A minibinder for gamma-glutamylcyclotransferase

A protein surface rich in lysine, arginine and asparagine poses a difficult problem, because its side chains are already well satisfied by water and a partner must make up for the water it displaces. The site considered here, on a gamma-glutamylcyclotransferase from Gammaproteobacteria, mixes such groups with a tyrosine and a histidine. Its partner is a helical minibinder of 88 residues. Structures and outcomes alike are computed rather than measured, with each effect drawn from a comparison of predicted interfaces.

Target sequence: MQIACLGWGSLIWNQDNLPLSSGWNSDGPNLPIEFARESADGRMTLVLLDDAKQSTALWAILSATDIEIAKADLAKREGVSENNIKYSIGYWESNSGMSHGTCSEEISRWALEKELDGVVWTNLKYGFQSARGKLPTLAGVIEHLNGLSPEKKCVAEEYVRKTPVQVRTEFRNELENKLGWLPVNGNA

Starting binder: MSLKKVLEEFLNGLDVDLQLIARGKLGTEEEVEELIEEFKNSDDPFVRAAAEILQDALNIRKAGEKFDYAERKDYYLSEFAKIWKEKQ

Backbone model:
Amino acid sequence: MQIACLGWGSLIWNQDNLPLSSGWNSDGPNLPIEFARESADGRMTLVLLDDAKQSTALWAILSATDIEIAKADLAKREGVSENNIKYSIGYWESNSGMSHGTCSEEISRWALEKELDGVVWTNLKYGFQSARGKLPTLAGVIEHLNGLSPEKKCVAEEYVRKTPVQVRTEFRNELENKLGWLPVNGNA
Amino acid sequence: MSLKKVLEEFLNGLDVDLQLIARGKLGTEEEVEELIEEFKNSDDPFVRAAAEILQDALNIRKAGEKFDYAERKDYYLSEFAKIWKEKQ
């Protein structure tokens, strides 16, 4: 049973303790992705966002061969508690046809073309910490980032700049133009 | 009013009560457990689905975590929509 994990952000350069049995492949599904979630440390992080510009996600094969283990492994890497796995971890499984998460139909079609038996991905909600479920504006994101302490702003800049070049979003274009946060080395 | 809109309004009306349950401000654990058991045994699949929502709030309470409704709303909507489609 081959189960993939999708990636579009820090998983690509920092998989931490997520057990992978392959490297990251750059021909994942086209998905609506945006820097629309404020993390606990103040970074603006990437999430799936309906109506956002499409970007090509990356993917890797997990060491896990069971979908429940795969969900738990991703949750552990992401700091998602057991109580939140079914909400914050998206999945699709070929054998059952069961799925959950934003873009699950698009992801399942891609996975069938790749002859995969399952897929997991992060299914976190957009919004600032004080306003989950409300879509941030570009102006609000820039104001937030400019209001960060120098240390937090450096970490937030690193996240945006290390994001693979193939993940090209509307907010990313503006962060490059207005803050100078260009991709690091262009090495996707 | 669309079905999605009706379900969203219903679930949004529960948000405050679910947060109070999860923070230990509404219902003892025993009272919530008794209600969950009653809902699980209902002949109505929507009531059985509501038992899961109550269990979520109780689990969050026991873990000392914050109940984040925005992270859960889409899951609840999806589950209710599946039940609706099955009754068609």
């Amino acid at each position: 049973m081959q189960i993939a994990c999708l990636g579009w952000g820090s998983l690509i350069w920092n998989q931490d303790n997520l057990p992978l049995s392959s490297g990251w492949n750059s021909d994942g599904p086209n998905l609506p992705i945006e820097f629309a979630r404020e993390s606990a440390d103040g970074r603006m992080t990437l999430v799936l966002l309906d109506d956002a510009k499409q970007s090509t996600a990356l993917w890797a094969i997990l060491s896990a061969t069971d979908i429940e283990i795969a969900k738990a492994d991703l949750a552990k890497r992401e700091g998602v508690s057991e109580n939140n796995i079914k909400y914050s971890i998206g999945y699709w499984e070929s054998n059952s046809g069961m799925s959950h998460g934003t873009c699950s139909e698009e992801i399942s079609r891609w996975a069938l073309e790749k002859e995969l038996d399952g897929v997991v991905w992060t299914n976190l909600k957009y919004g600032f910490q004080s306003a989950r479920g409300k879509l941030p504006t570009l102006a609000g994101v820039i104001e937030h980032l400019n209001g960060l302490s120098p240390e937090k702003k450096c970490v937030a800049e690193e996240y945006v700049r290390k994001t693979p070049v193939q993940v090209r979003t509307e907010f990313r274009n503006e962060l490059e133009n207005k803050l100078g946060w260009l991709p690091v080395n262009g090495n996707a | 009013m669309s079905l999605k809109k009706v379900l969203e309004e219903f679930l949004n009306g529960l948000d405050v009560d679910l947060q109070l349950i999860a923070r230990g401000k509404l219902g003892t654990e025993e009272e919530v457990e008794e209600l969950i058991e009653e809902f699980k045994n209902s002949d109505d699949p929507f009531v059985r689905a509501a038992a899961e929502i109550l269990q979520d709030a109780l689990n969050i309470r026991k873990a000392g975590e914050k109940f984040d409704y925005a992270e859960r709303k889409d899951y609840y909507l999806s589950e209710f929509a599946k039940i609706w489609k099955e009754k068609q």

In the starting complex, Asp56 on the binder's third helix forms a salt bridge with target Lys86 and a hydrogen bond with target Tyr87. Binder Ile60 rests against target Asn83, and Glu65 in the following loop hydrogen-bonds to target Ser81. On the binder's fourth helix, Arg72, Tyr75 and Tyr76 gather around target Tyr87, while Glu71 and Asp74 pair with target Arg37 and Lys125, respectively. Each candidate carries replacements in the binder and is judged against the current lead, the best design so far.

Ala70→Glu, near the start of the fourth helix, is predicted to bind more tightly and becomes the current lead. Alanine lies against target Arg132, and glutamate keeps that contact while extending to target Gly133. Its longer reach and its negative charge near an arginine may both contribute, although it forms no salt bridge.

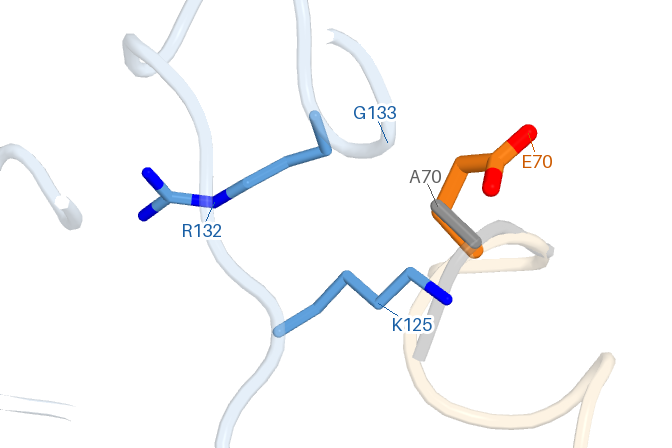
Ala70→Glu is shown with the old side chain in gray, the new one in orange, and target Lys125, Arg132 and Gly133 in blue. Dashes in these pictures mark polar contacts in a single prediction; a bond that most other predictions lack is treated as absent in the text.

Tyr76→Met comes out behind in the prediction and is dropped. The tyrosine, on the fourth helix, leans on target Tyr87, whereas methionine finds no lasting partner. Binder Ile60 and Arg72 also lose their contacts with target Asn83, which suggests that in this design the ring helps seat neighboring parts of the interface.

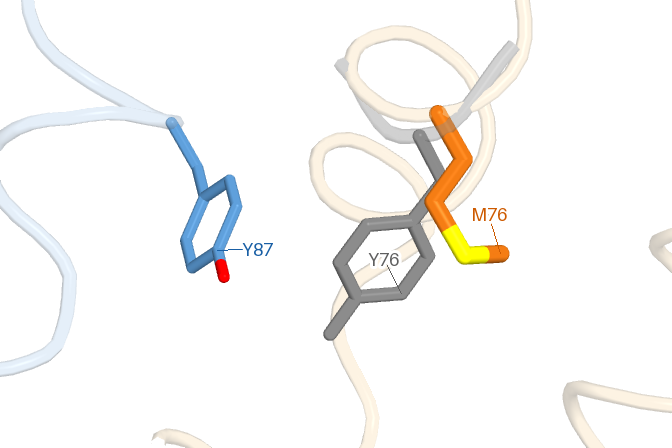
Tyr76→Met is shown beside target Tyr87.

Leu7→Ile leaves predicted binding about the same, and the current lead stands. Neither isomer at this first-helix position makes a persistent contact with the target, so shifting the branch of the side chain has no direct interaction to alter.

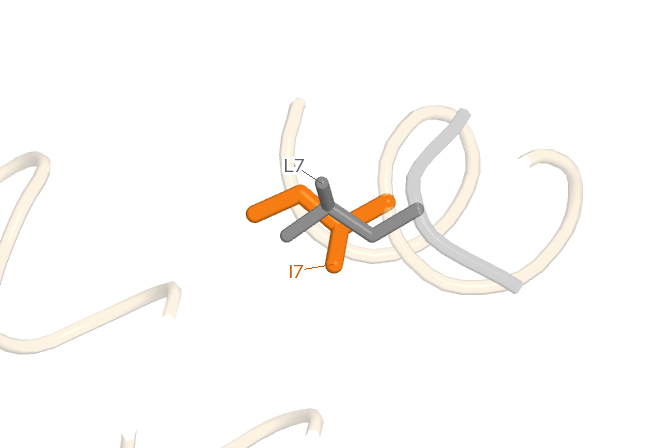
Leu7→Ile is shown with no target residue near enough to draw.

Leu7→Ile/Arg72→Lys comes out level in the prediction and is not kept. Position 7 remains away from the target. Lysine preserves arginine's hydrogen bond to target Asn84 and its contact with Tyr87, but gives up the bond to the Asn83 backbone. Binder Tyr76 gains a hydrogen bond to target Tyr87, while binder Ile60 and Glu71 stop pressing against target Asn83 and Lys125, respectively. These shifts may roughly cancel.

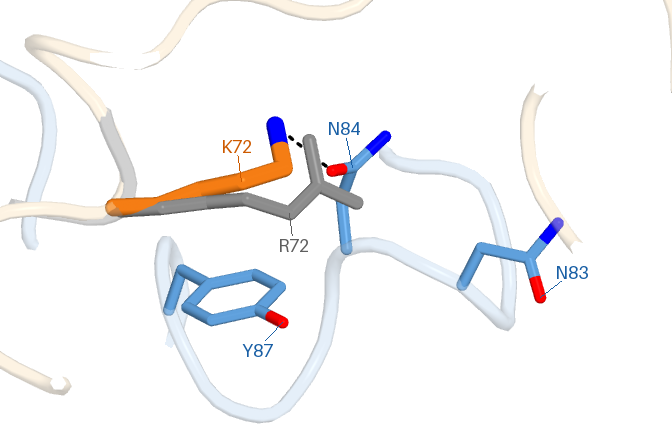
Arg72→Lys is shown with target Asn83, Asn84 and Tyr87.

Glu71→Asp/Asp74→Leu is expected to hurt greatly and is discarded. In the current lead, Glu71 pairs with target Arg37 and hydrogen-bonds to the backbone of target Lys125, whose charged tip meets binder Asp74. The candidate cannot be placed reliably on the target. Shortening one acid and removing the other plausibly breaks this network, though their separate effects are unknown.

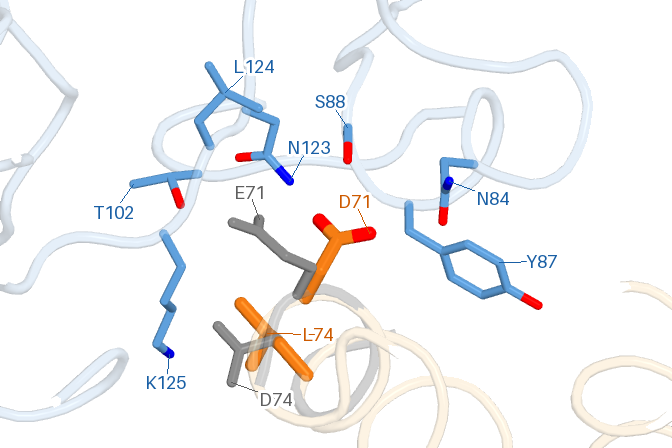
Glu71→Asp/Asp74→Leu is laid onto the earlier pose, near target Asn84, Tyr87 and Lys125.

With Tyr75→Asn, the design is predicted to bind far more weakly, so the tyrosine stays. Its ring reaches from the fourth helix to target Lys86, Tyr87 and His100, and with asparagine no dependable complex emerges. This replacement stands alone, so the loss belongs to position 75. A small polar amide probably cannot cover the surface that a broad aromatic ring does.

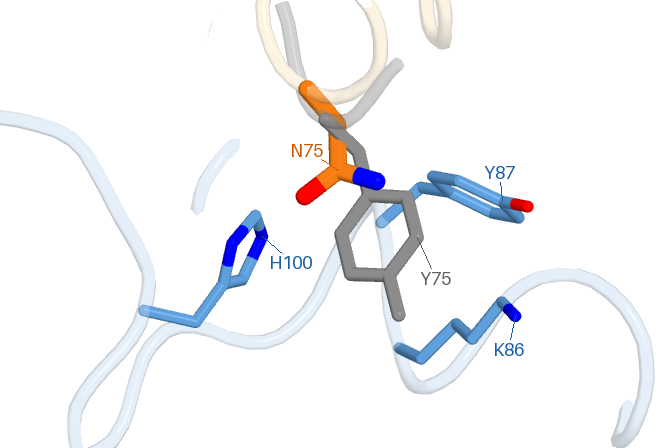
Tyr75→Asn is shown among target Lys86, Tyr87 and His100.

Asp15→Ala/Glu52→Gln/Arg72→Lys comes out ahead in the prediction, and all three replacements pass into the current lead. Position 15, on the first helix, has no stable target contact. On the third helix, Glu52 trades a salt bridge with target Lys86 for a glancing touch by glutamine. Lys72 again holds target Asn84 and Tyr87 but not the Asn83 backbone, and binder Tyr76 again gains its hydrogen bond to Tyr87. The contacts do not explain the gain, and no single replacement can be credited.

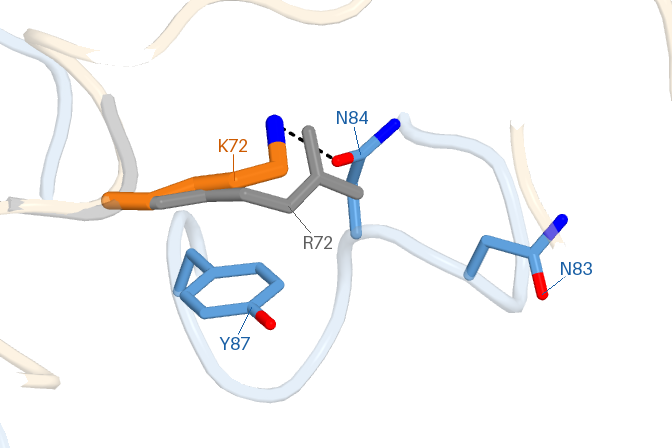
Arg72→Lys appears beside target Asn83, Asn84 and Tyr87.

Glu33→Lys/Asp56→Gln/Glu70→Ala/Tyr75→Lys falls far behind in the prediction and is set aside. Glu33, on the second helix, lies outside the interface, but the other three original residues together engage target Lys86, Tyr87, His100 and Arg132. The candidate has no well-defined placement. Losing the ring at 75 may be enough, and removing acids while adding lysines should also suit this basic surface poorly.

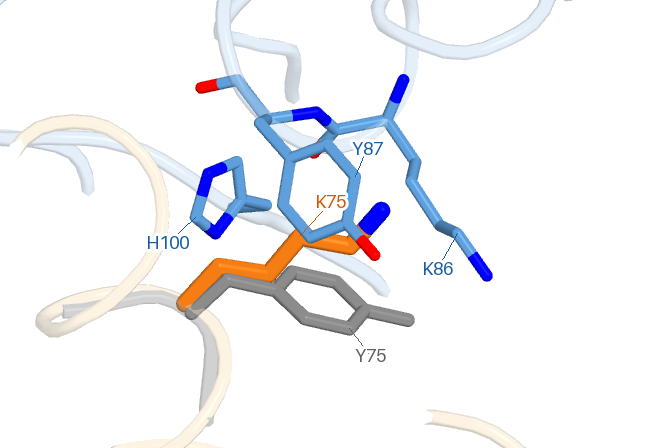
Tyr75→Lys is overlaid on the earlier pose, with target Lys86, Tyr87 and His100.

For Tyr75→Phe/Tyr76→Lys, predicted binding is much weaker, and the current lead is unchanged. Both tyrosines contact target Tyr87, and without them the binder's position becomes uncertain. Phenylalanine keeps the ring but lacks the hydroxyl, while lysine brings positive charge toward an already positive site. Either could be responsible, so whether phenylalanine alone would serve at 75 remains open.

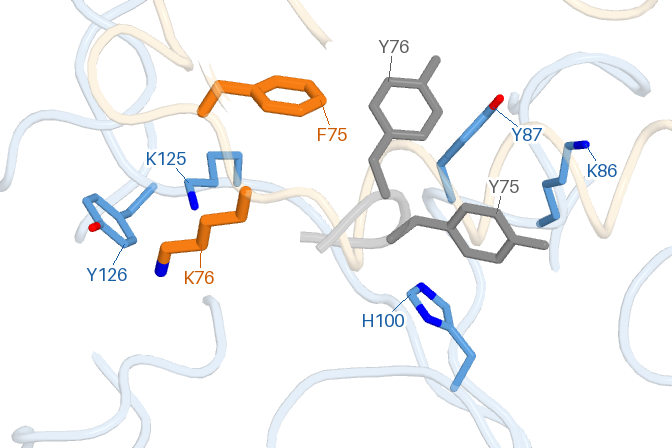
Tyr75→Phe/Tyr76→Lys is laid onto the earlier pose, near target Lys86, Tyr87 and His100.

Asp56→Asn/Asn59→Gln/Glu71→Pro/Lys72→Met is expected to hurt severely and is not adopted. Asn59, on the third helix, only grazes target Asn83. Asp56, however, pairs with target Lys86, Glu71 now bridges target Arg37 and Arg132, and Lys72 hydrogen-bonds to target Asn84. All three charges disappear, and proline may also disturb the fourth helix. No trustworthy arrangement is found, and the causes cannot be separated.

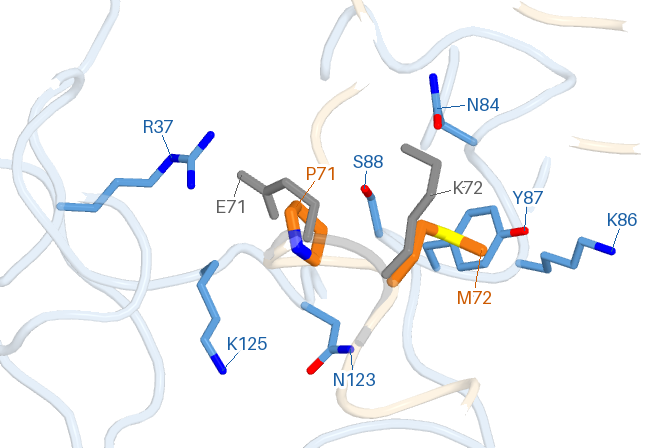
Glu71→Pro/Lys72→Met is superimposed on the earlier pose, with target Arg37, Asn84, Tyr87 and Lys125.

Arg23→Ser/Tyr76→Met is predicted to bind more tightly and takes over as the current lead. Position 23, on the first helix, makes no lasting target contact in either form. Met76 merely brushes target Tyr87, giving up the tyrosine's hydrogen bond and close fit, so the contacts offer no explanation. Methionine alone was unfavorable earlier. Removing a positive charge at 23 may outweigh that cost, or the replacements adopted since may make the ring dispensable.

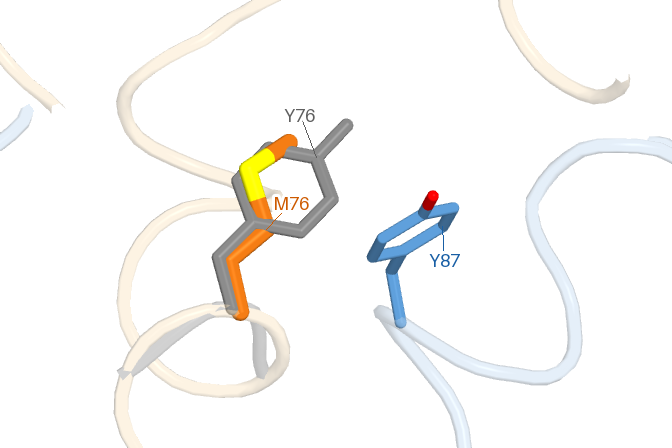
Tyr76→Met appears next to target Tyr87.

Gln52→Lys/Asp56→Asn/Glu71→Asp/Tyr75→His comes out far behind in the prediction and is rejected. Near target Lys86, it adds a like charge and removes the salt-bridging acid. It also shortens the acid that reaches target Arg37 and Arg132 and shrinks the ring lying on Lys86, Tyr87 and His100. Any of these might account for the lack of a settled complex.

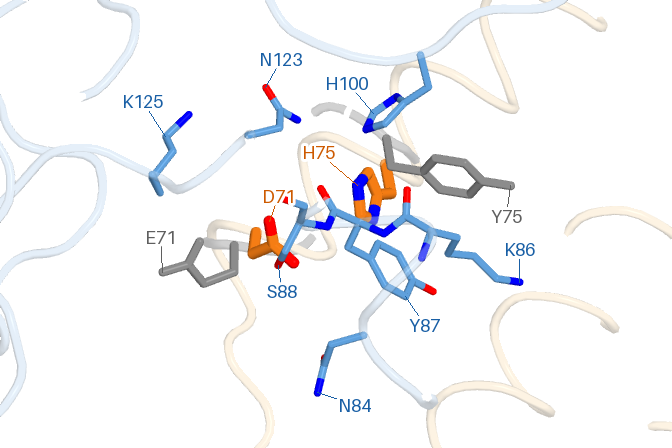
Glu71→Asp/Tyr75→His is overlaid on the earlier pose, near target Lys86, Tyr87, His100 and Lys125.

Asp56→Asn/Glu65→Asp/Lys72→His/Asp74→Gly is predicted to bind far more weakly and goes no further. In the current lead, Asp56 and Asp74 pair with target Lys86 and Lys125, loop residue Glu65 hydrogen-bonds to target Ser81 and Asn83, and Lys72 bonds to target Asn84. The candidate's position is unresolved. Lost charge and shorter reach are likely causes, and glycine may also loosen the helix.

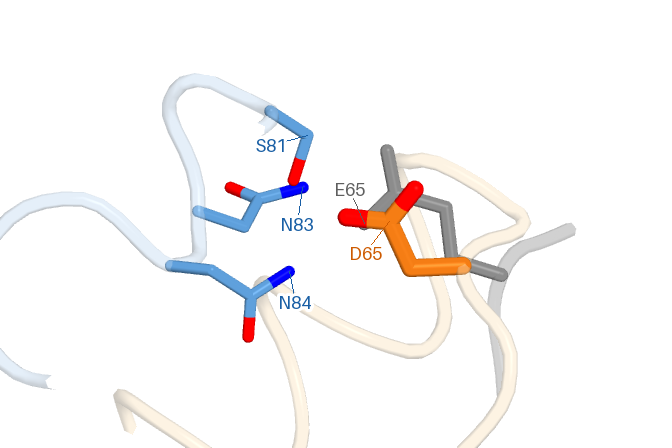
Glu65→Asp is laid onto the earlier pose, beside target Ser81, Asn83 and Asn84.

Ile60→Met makes no appreciable difference to the prediction, so isoleucine remains. Both side chains reach from the third helix to rest on target Asn83, although binder Glu71 ceases to lie against target Lys125. The position appears to accept either a branched or a flexible nonpolar group.

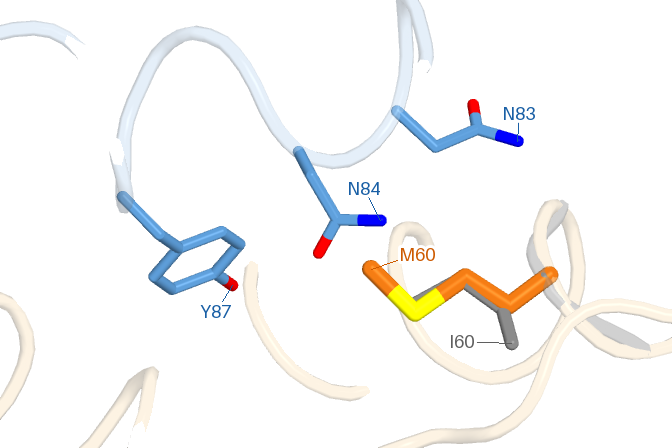
Ile60→Met is shown with target Asn83, Asn84 and Tyr87.

Leu7→Ile/Ala50→Leu/Ile60→Met/Lys87→Leu is expected to help and becomes the current lead. Met60 now touches target Tyr87 as well as Asn83, while binder Glu71 again loses its close fit against target Lys125. Binder positions 7, 50 and 87, on the first, third and fourth helices, stay out of steady contact. The replacements at 7 and 60 were each neutral alone, so the new leucines may act through the binder's own fold, but neither is tested separately.

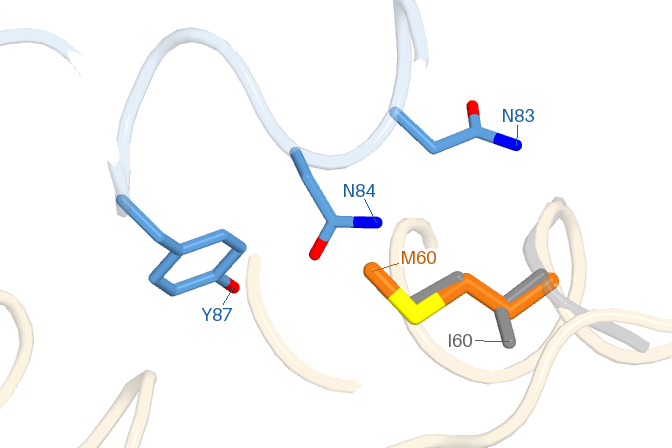
Ile60→Met appears beside target Asn83, Asn84 and Tyr87.

The prediction puts Asp68→Ser/Glu71→Phe/Lys72→Arg far behind, and the current lead holds. Loop residue Asp68 only skims target Arg132, and arginine at 72 served about as well as lysine earlier. Suspicion for the ill-defined complex therefore falls mainly on phenylalanine, which cannot reproduce glutamate's salt bridges to target Arg37 and Arg132 or its hydrogen bond to the Lys125 backbone.

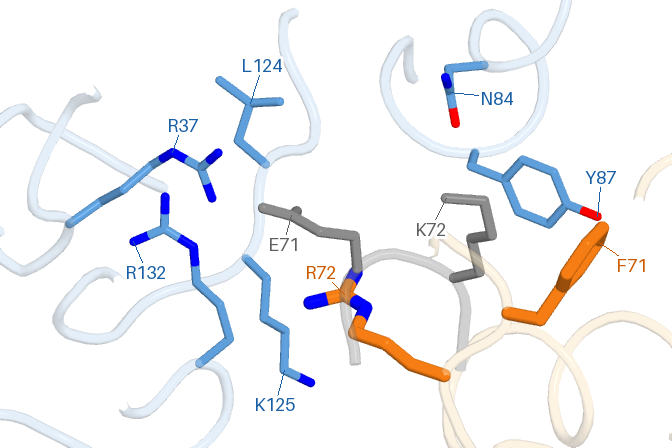
Glu71→Phe/Lys72→Arg is superimposed on the earlier pose, with target Arg37, Asn84, Tyr87, Lys125 and Arg132.

Glu71→Gln/Asp74→Tyr is predicted to bind much more weakly and is left behind. The original acids pair with target Arg37, Arg132 and Lys125, and no convincing complex forms without them. Glutamine retains glutamate's length and can still form hydrogen bonds, which points toward charge as the missing property, although the bulk of tyrosine at 74 could also be responsible.

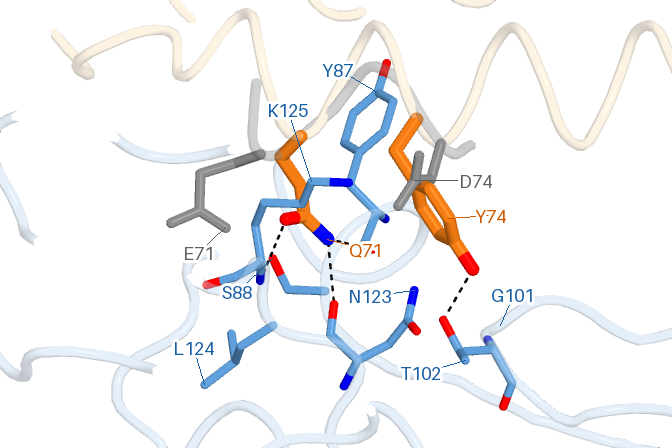
Glu71→Gln/Asp74→Tyr is shown near target Tyr87, Thr102, Asn123 and Lys125.

Glu70→Ser is expected to hurt greatly, and glutamate is retained. Serine still touches target Arg132 and even adds a hydrogen bond to its backbone, but binder Glu71 loses its bond to the backbone of target Lys125. The new bond may draw the helix into a poorer position, or the missing negative charge may matter. An added hydrogen bond must be weighed against what changes around it.

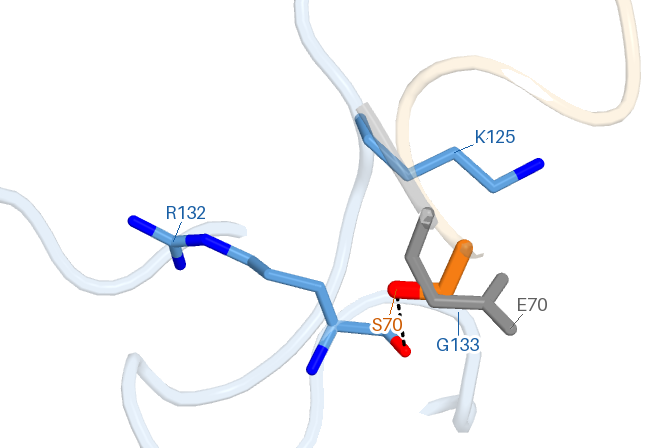
Glu70→Ser is shown with target Lys125, Arg132 and Gly133.

The best design overall carries Leu7→Ile/Asp15→Ala/Arg23→Ser/Ala50→Leu/Glu52→Gln/Ile60→Met/Ala70→Glu/Arg72→Lys/Tyr76→Met/Lys87→Leu. It is predicted to bind far more tightly than the starting binder, and its interface is modelled with confidence.

Final binder: MSLKKVIEEFLNGLAVDLQLIASGKLGTEEEVEELIEEFKNSDDPFVRALAQILQDALNMRKAGEKFDYEEKKDYMLSEFAKIWKELQ

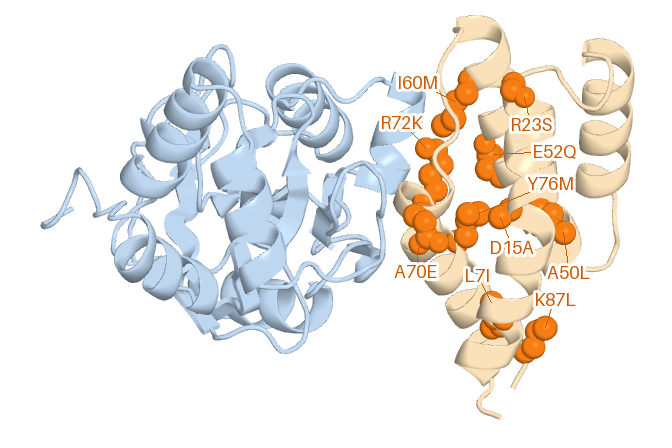
The whole final complex shows the target in pale blue and the binder in pale orange, with side chains that differ from the start as orange spheres.

Against this target, the predictions favor acids facing the basic residues and close packing around target Tyr87. Binder Asp56 meets target Lys86, Glu71 meets target Arg37, Arg132 and the Lys125 backbone, and Asp74 meets the Lys125 side chain. Every candidate that alters these acids fares far worse, although always with several replacements at once. Single replacements give firmer evidence for glutamate over alanine or serine at binder position 70, and for tyrosine over asparagine at 75.

Around this core, the predictions accept lysine or arginine at binder position 72 to bond with target Asn84, and isoleucine or methionine at 60 to cover target Asn83. Binder Glu65 supplies hydrogen bonds to target Ser81 and Asn83, and the untested binder Lys82 reaches the backbone of target Ser99. Methionine at 76 is favored only in company with other replacements. The changes to avoid are those that neutralize or shorten the central acids, give up the ring at 75, or add positive charge facing this basic surface.